The target is a DUF4258 domain-containing protein from Candidatus Kaiserbacteria.

Target sequence: MNIFFTDHVREKIRERGIAIAKIDETVHHSEFTRATYNGREERHKKFGKNYLMVVVRQERGALIVITAHWVGKLPKE

Starting minibinder sequence: MSFKEVMEEILELGVSPDEAEVIVEEFVKKNPGDKKAIELLKKLKKETKKDPADRKKMQKIVKKFLKQ

Predicted complex (target, then binder):
């Protein structure tokens, strides 16, 4: 499965200093995943006190990473 | 889909602040004359600069725009 980063998320990663390895861990080893808008899903994994949340969309043979950010808690917390 | 409907869906689905920013940005790209949507996008971008971003505060911002 190929993982592609949008221009939007590349800018956010740079601005926020998010390690690509943590995005990779989150998309592959999510601790909480939920479907959201327009075929997208939020994937979450905890790193220290915060979760890394990564928004993805699955397309034929590829996973498109749309955006990522640190969040303080899961959506149902 | 109207801007009102977009804001309602953001709240109903409980999306992350960053996902909300992307959704509104996409709306603004399709509707570049919508001044309210442009203003909301600016406020969402300010909220998503926080580390970590606050989902509840993002929702309050969107709710405020729904009441306008």
């Amino acid at each position: 499965m190929n993982i592609f980063f949008t221009d939007h998320v590349r800018e956010k990663i740079r601005e926020r200093g998010i390690a690509i390895a943590k995005i990779d861990e989150t998309v592959h080893h999510s601790e909480f995943t939920r479907a959201t808008y327009n075929g997208r899903e939020e994937r979450h994994k905890k790193f220290g006190k915060n979760y890394l949340m990564v928004v993805v969309r699955q397309e034929r043979g590829a996973l498109i990473v749309i955006t990522a950010h640190w969040v303080g808690k899961l959506p149902k917390e | 889909m109207s801007f009102k409907e977009v804001m309602e869906e953001i709240l109903e689905l409980g999306v992350s602040p960053d996902e909300a920013e992307v959704i509104v940005e996409e709306f603004v790209k399709k509707n570049p004359g919508d001044k309210k949507a442009i203003e909301l996008l600016k406020k969402l971008k300010k909220e998503t600069k926080k580390d970590p971003a606050d989902r509840k505060k993002m929702q309050k911002i969107v709710k405020k725009f729904l009441k306008q």

All structures and outcomes described here are computed predictions, plausible but unconfirmed by measurement.

The first variant carries L66E, in the binder's fourth helix, where Leu66 has no lasting contact with the target. The swap is predicted to improve binding and is kept. Glu66 also stays clear of the target, but contacts shift elsewhere: binder Glu19 settles against target Glu42 and Met53 as binder Ser16 leaves them, binder Pro52 meets target Arg16, and binder Glu25 loses its hydrogen bond to target His8. The benefit is presumably indirect.

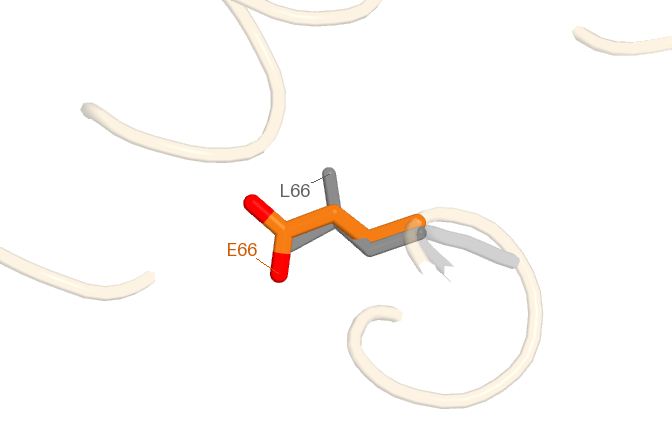
L66E, with the old binder overlaid on the new pose, the old side chain gray and the new one orange; target residues, blue in other close-ups, are too distant to appear. Throughout, dashed lines are the polar contacts of just the one model drawn; a bond that most other predictions lack is treated as absent in the text.

M58G removes the side chain of binder Met58, another fourth-helix residue that does not engage the target. It ranks better and joins L66E in the best design so far. Gly58 makes no steady contact either, although binder Ser16 now rests on target His69, and binder Glu19 trades packing against target Met53 for Thr36. Glycine usually destabilizes a helix, and these shifts do not clearly explain the gain.

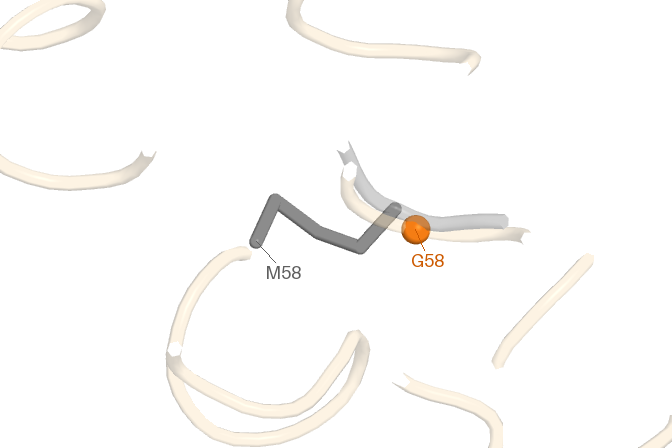
M58G, with no target residue near enough to draw.

A53R puts a long, positive side chain in the binder loop before the fourth helix, where Ala53 lies against target Val71. The result is a large predicted loss. Arg53 reaches target His69 and Trp70 as well as Val71, while binder Val22 parts from target Thr67. The added bulk may disturb the seating of the binder's second helix.

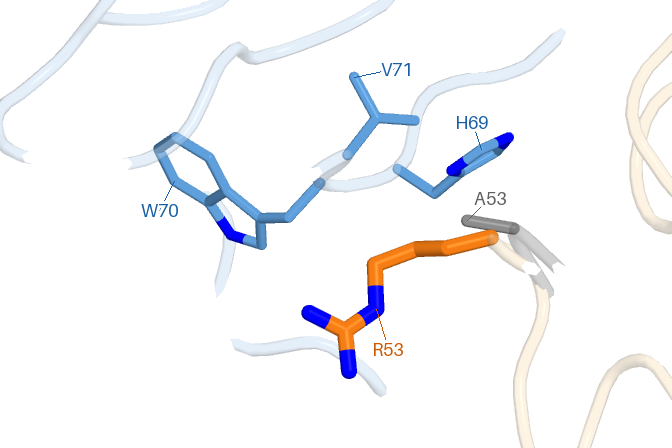
A53R beside target His69, Trp70 and Val71.

F3L/K57A changes Phe3 in the binder's first helix and Lys57 in its fourth, neither in regular contact with the target. Together the swaps are predicted to boost binding, and both are carried forward. The new residues also stay off the interface, and the contacts, which are unchanged, offer no explanation. Neither swap can be credited alone.

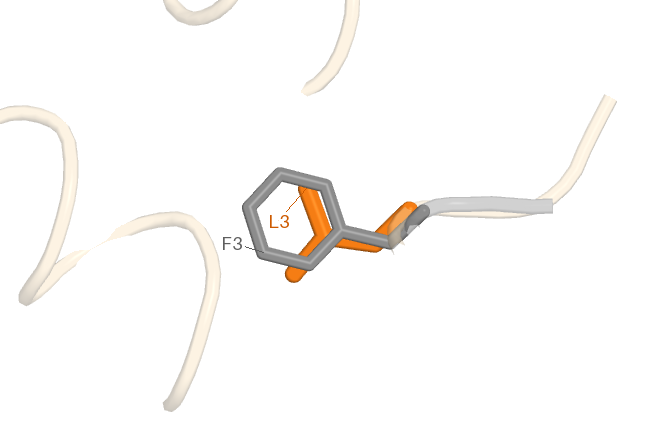
F3L, with no target residue within drawing distance.

E26R/R55N replaces two charged binder residues. Glu26, in the second helix, forms a salt bridge with target Arg40, while Arg55, in the fourth, leans on target Pro75 near the like charge of target Arg34. This variant ranks far worse than the best design so far, and it cannot be placed reliably on the target. Repulsion between the new Arg26 and target Arg40 is a likely cause, though R55N may contribute.

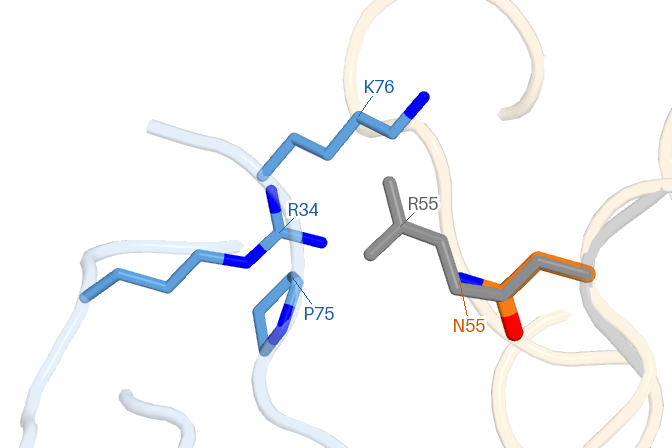
R55N, overlaid on the earlier design's pose, with target Arg34, Pro75 and Lys76.

In P52A, alanine replaces the binder's loop residue Pro52, whose ring sits against target Arg16 and His69. Binding is predicted to diminish sharply, and no dependable bound arrangement emerges. Proline both restricts the backbone and offers a compact packing surface, so alanine may leave the loop looser and less well fitted.

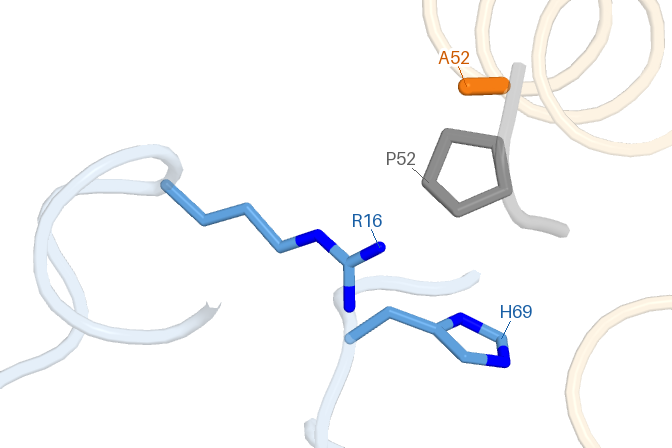
P52A, superimposed on the earlier pose, with target Arg16 and His69.

E26K reverses the charge of binder Glu26, the salt-bridge partner of target Arg40, with no accompanying swap. A large predicted loss follows, and the binder's position becomes uncertain. Lysine probably turns attraction into repulsion. A positive residue here is thus damaging by itself, which suggests that E26R could account for the earlier paired result and leaves the effect of R55N unknown.

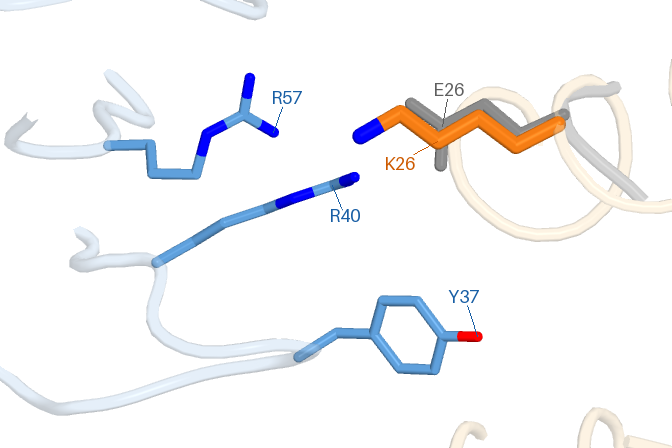
E26K, laid over the earlier pose, with target Tyr37, Arg40 and Arg57.

V6E introduces an acid into the binder's first helix, where Val6 only grazes target Tyr37. The swap is predicted to impair binding severely. Glu6 does lie against Tyr37 and hydrogen-bond to it, and binder Arg55 gains a salt bridge with target Glu42, while binder Glu19 shifts its packing from target Thr36 to Met53. The cost of partly shielding a charge from water may outweigh these new interactions.

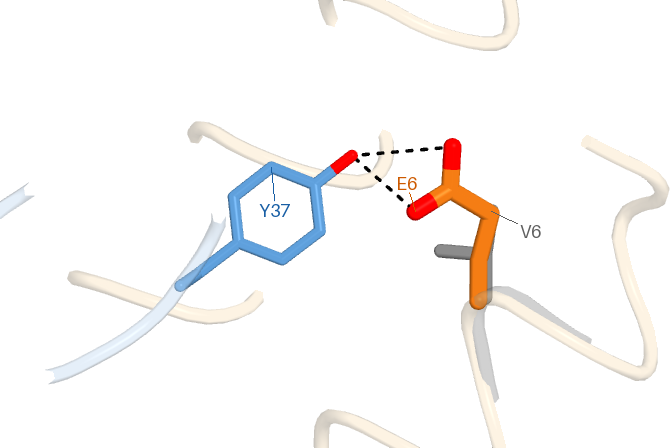
V6E next to target Tyr37.

P52L substitutes a larger hydrophobic residue for binder Pro52, which contacts target Arg16 and His69. It ranks far worse, with no trustworthy placement on the target. Since leucine, like alanine, cannot stand in for proline, nonpolar surface alone seems insufficient. The ring's shape or its hold on the backbone probably matters more.

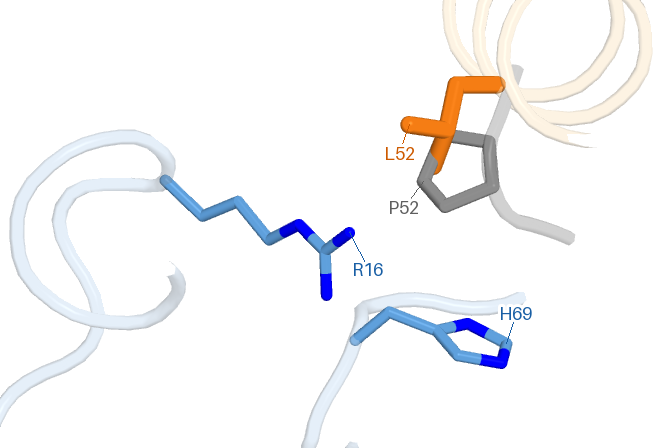
P52L, overlaid on the earlier pose, with target Arg16 and His69.

E19D/E39K shortens one binder glutamate and reverses the charge of another. Glu19, in the second helix, hydrogen-bonds to target Thr36 and fits against Thr36, Val55 and the similarly charged Glu42. Binder Glu39, in the third helix, has no stable target partner. The pair brings a large predicted loss, leaving the bound geometry unresolved. Aspartate may be too short to preserve the contacts, but its effect cannot be separated from that of E39K.

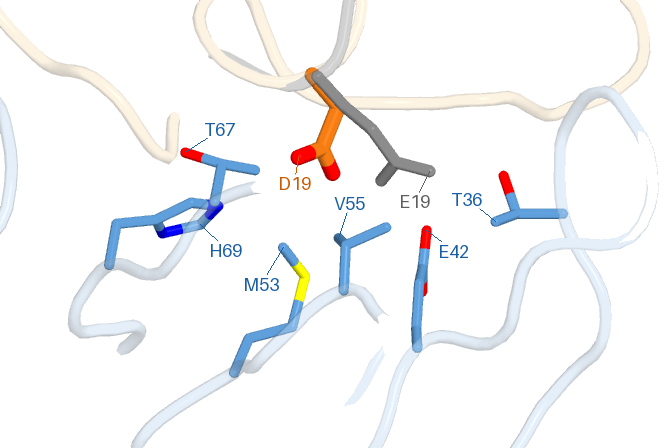
E19D, superimposed on the earlier pose, with target Thr36, Glu42, Met53, Val55, Thr67 and His69.

E19I places a branched hydrophobic side chain where binder Glu19 meets target Thr36, Glu42 and Val55. This is predicted to diminish binding greatly, and the model finds no convincing way to seat the binder. Removing a negative charge near target Glu42 is apparently not enough. Isoleucine gives up the hydrogen bond, and its shape may fit too poorly to compensate.

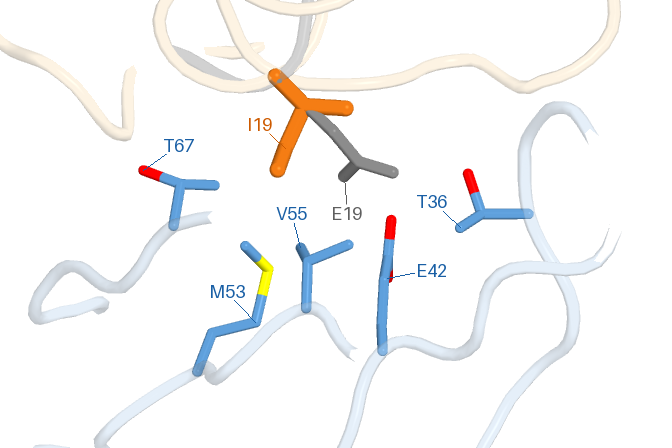
E19I, laid over the earlier pose, with target Thr36, Glu42, Met53, Val55 and Thr67.

With P52Q, a flexible polar residue takes the place of binder Pro52 beside target Arg16 and His69. The variant ranks far worse than the best design so far and has no well-defined bound position. Small, large hydrophobic and polar replacements have now fared alike, strengthening the inference that this loop depends on proline's particular geometry.

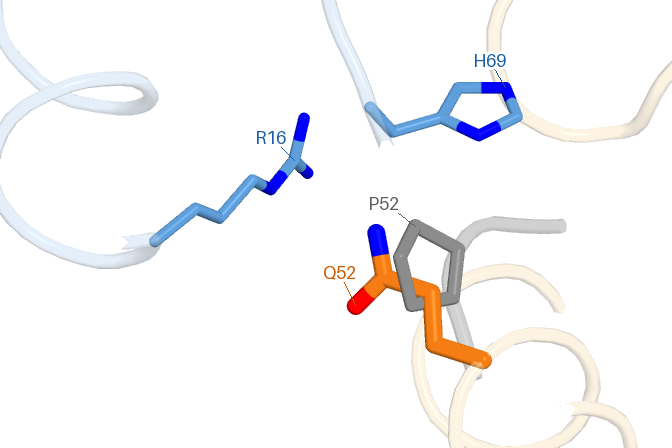
P52Q, overlaid on the earlier pose, with target Arg16 and His69.

L13I/E19P alters the binder's first two helices. Leu13 makes a backbone hydrogen bond with target Arg34 and nestles against Thr36 and Tyr37, while binder Glu19 contacts target Thr36, Glu42 and Val55. Predicted binding is essentially unchanged, and the swaps are not adopted. Ile13 preserves leucine's contacts, whereas Pro19 lacks the hydrogen bond to Thr36 and rests on target Met53, Val55 and Thr67. Among other shifts, binder Asp18 gains a hydrogen bond to target His8, and binder Glu21 loses its salt bridge with target Lys12. Proline is often tolerated near the start of a helix, and its compact packing may offset the losses, although L13I could also be compensating.

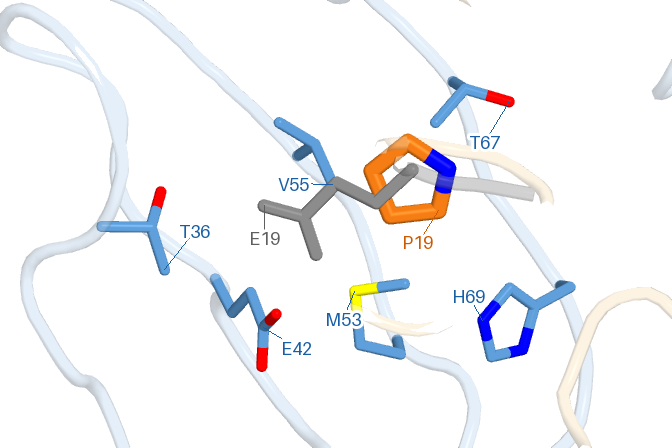
E19P among target Thr36, Glu42, Met53, Val55, Thr67 and His69.

L13M exchanges binder Leu13, which lies against target Thr36 and Tyr37, for an unbranched residue. It ranks worse. Met13 retains the Thr36 contact and the backbone bond with target Arg34, but no longer touches Tyr37. Binder Gly14 gains a backbone bond to target Arg34, and binder Arg55 pairs with target Glu42. Because leucine and isoleucine both reach Tyr37, losing that aromatic partner is a plausible cause.

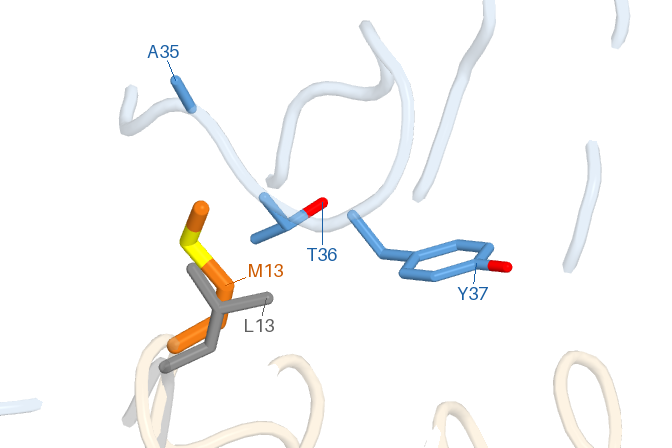
L13M beside target Ala35, Thr36 and Tyr37.

V15K adds a positive charge to the loop after the binder's first helix, where Val15 just brushes target Arg34, Thr36 and Glu42. The predicted loss is large. Lys15 forms a salt bridge with Glu42 and a hydrogen bond to Thr36, but binder Leu13 loses its hold on target Arg34 and Thr36, and binder Glu19 no longer hydrogen-bonds to Thr36. Lysine appears to displace interactions worth more than those it adds.

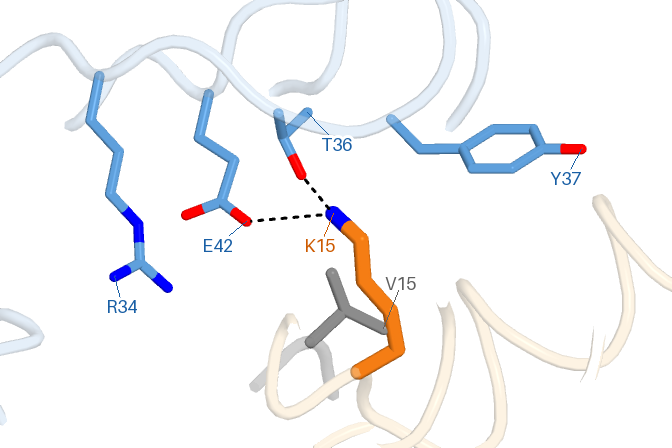
V15K with target Arg34, Thr36, Tyr37 and Glu42.

A53Y installs an aromatic ring where binder Ala53 touches target Val71. Binding is predicted to be greatly impaired. Tyr53 lies on target His69 instead. Despite some gains elsewhere, binder Ser16 loses its hydrogen bond to that histidine, binder Pro52 leaves target Arg16, and binder Leu13 loses its backbone bond with target Arg34. As with arginine, a large side chain seems to unsettle the surrounding fit.

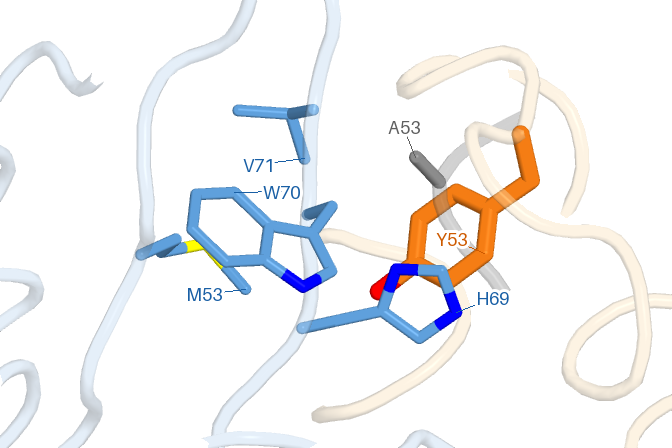
A53Y with target Met53, His69, Trp70 and Val71.

E9F replaces Glu9, which rests against target Tyr37 from the binder's first helix. This variant ranks far worse. Phe9 still contacts Tyr37, while binder Ala53 loses touch with target Val71. Pairing aromatic rings brings no evident advantage here, and the contacts do not account well for the size of the drop.

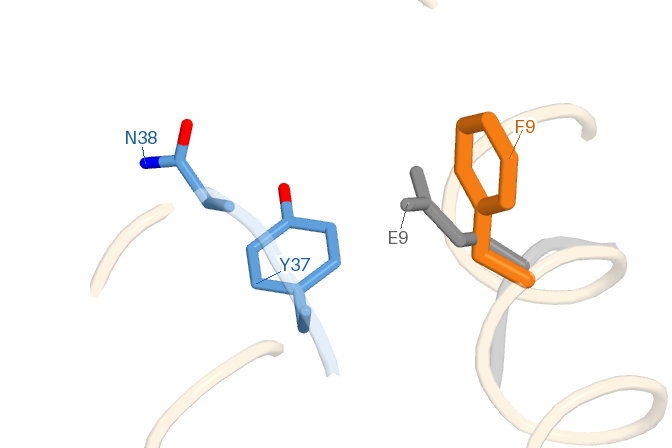
E9F near target Tyr37 and Asn38.

E9K/D18S changes binder Glu9, the neighbor of target Tyr37, along with Asp18 in the binder's second helix. Asp18 forms a salt bridge with target Arg16, hydrogen-bonds to Thr67, and fits against Thr67 and His69. The combination is predicted to diminish binding substantially. Lys9 stays against Tyr37, but Ser18 engages only His69, through packing and a hydrogen bond. Also lost are the links from binder Ser16, Glu21 and Pro52 to target His69, Lys12 and Arg16: a hydrogen bond, a salt bridge and packing, respectively. Removing an acid from this basic patch is probably costly, though E9K may share the blame.

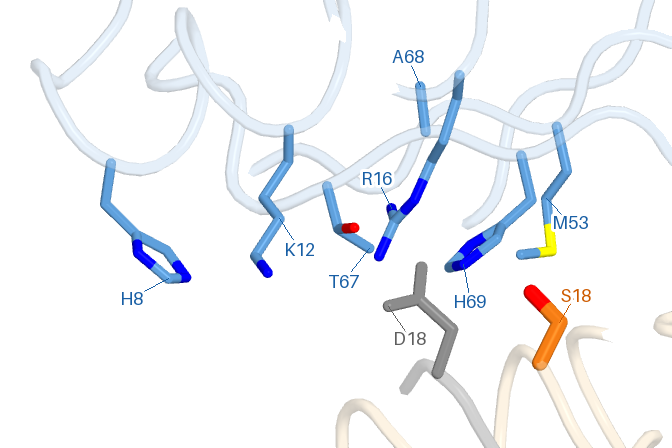
D18S with target His8, Lys12, Arg16, Met53, Thr67, Ala68 and His69.

The best design overall carries F3L/K57A/M58G/L66E. It ranks far better than the starting design, and its interface is predicted with confidence.

Final sequence: MSLKEVMEEILELGVSPDEAEVIVEEFVKKNPGDKKAIELLKKLKKETKKDPADRKAGQKIVKKFEKQ

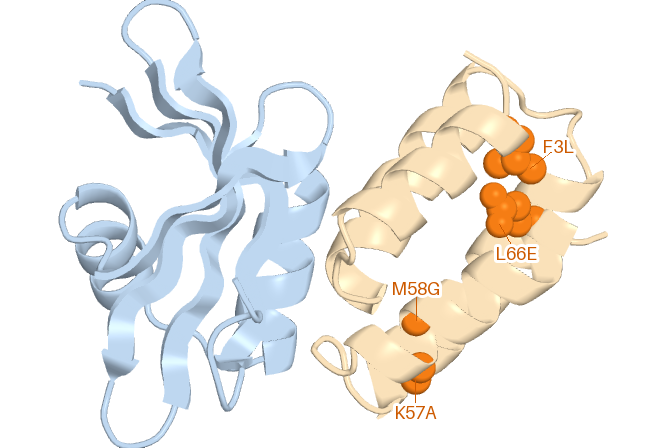
The final complex, with the target pale blue, the binder pale orange and side chains that differ from the start shown as orange spheres.

The predictions favor a binder whose second helix presents acids to the target's basic residues: Asp18 to Arg16, Glu21 to Lys12, and Glu26 to Arg40. Around target Tyr37, they favor the packing of binder Glu9, Leu13 and Ile23, with a branched aliphatic residue at position 13 and its backbone bonded to target Arg34. Binder Ser16, Asp18 and Val22 together cover target Thr67 and His69. Binder position 19 suits glutamate, with proline tolerated at least alongside L13I. The loop facing target Arg16, His69 and Val71 fares best with a rigid Pro52 followed by a small Ala53.

The predictions disfavor a positive charge at binder position 26, replacement of Pro52, bulk at 53, isoleucine at 19, phenylalanine at 9, and the charged swaps V6E and V15K. An added hydrogen bond or salt bridge is no assurance of a predicted gain, especially when it displaces existing contacts. All the retained swaps lie off the contact surface, so the favored approach is to preserve this interface while refining the helices that support it.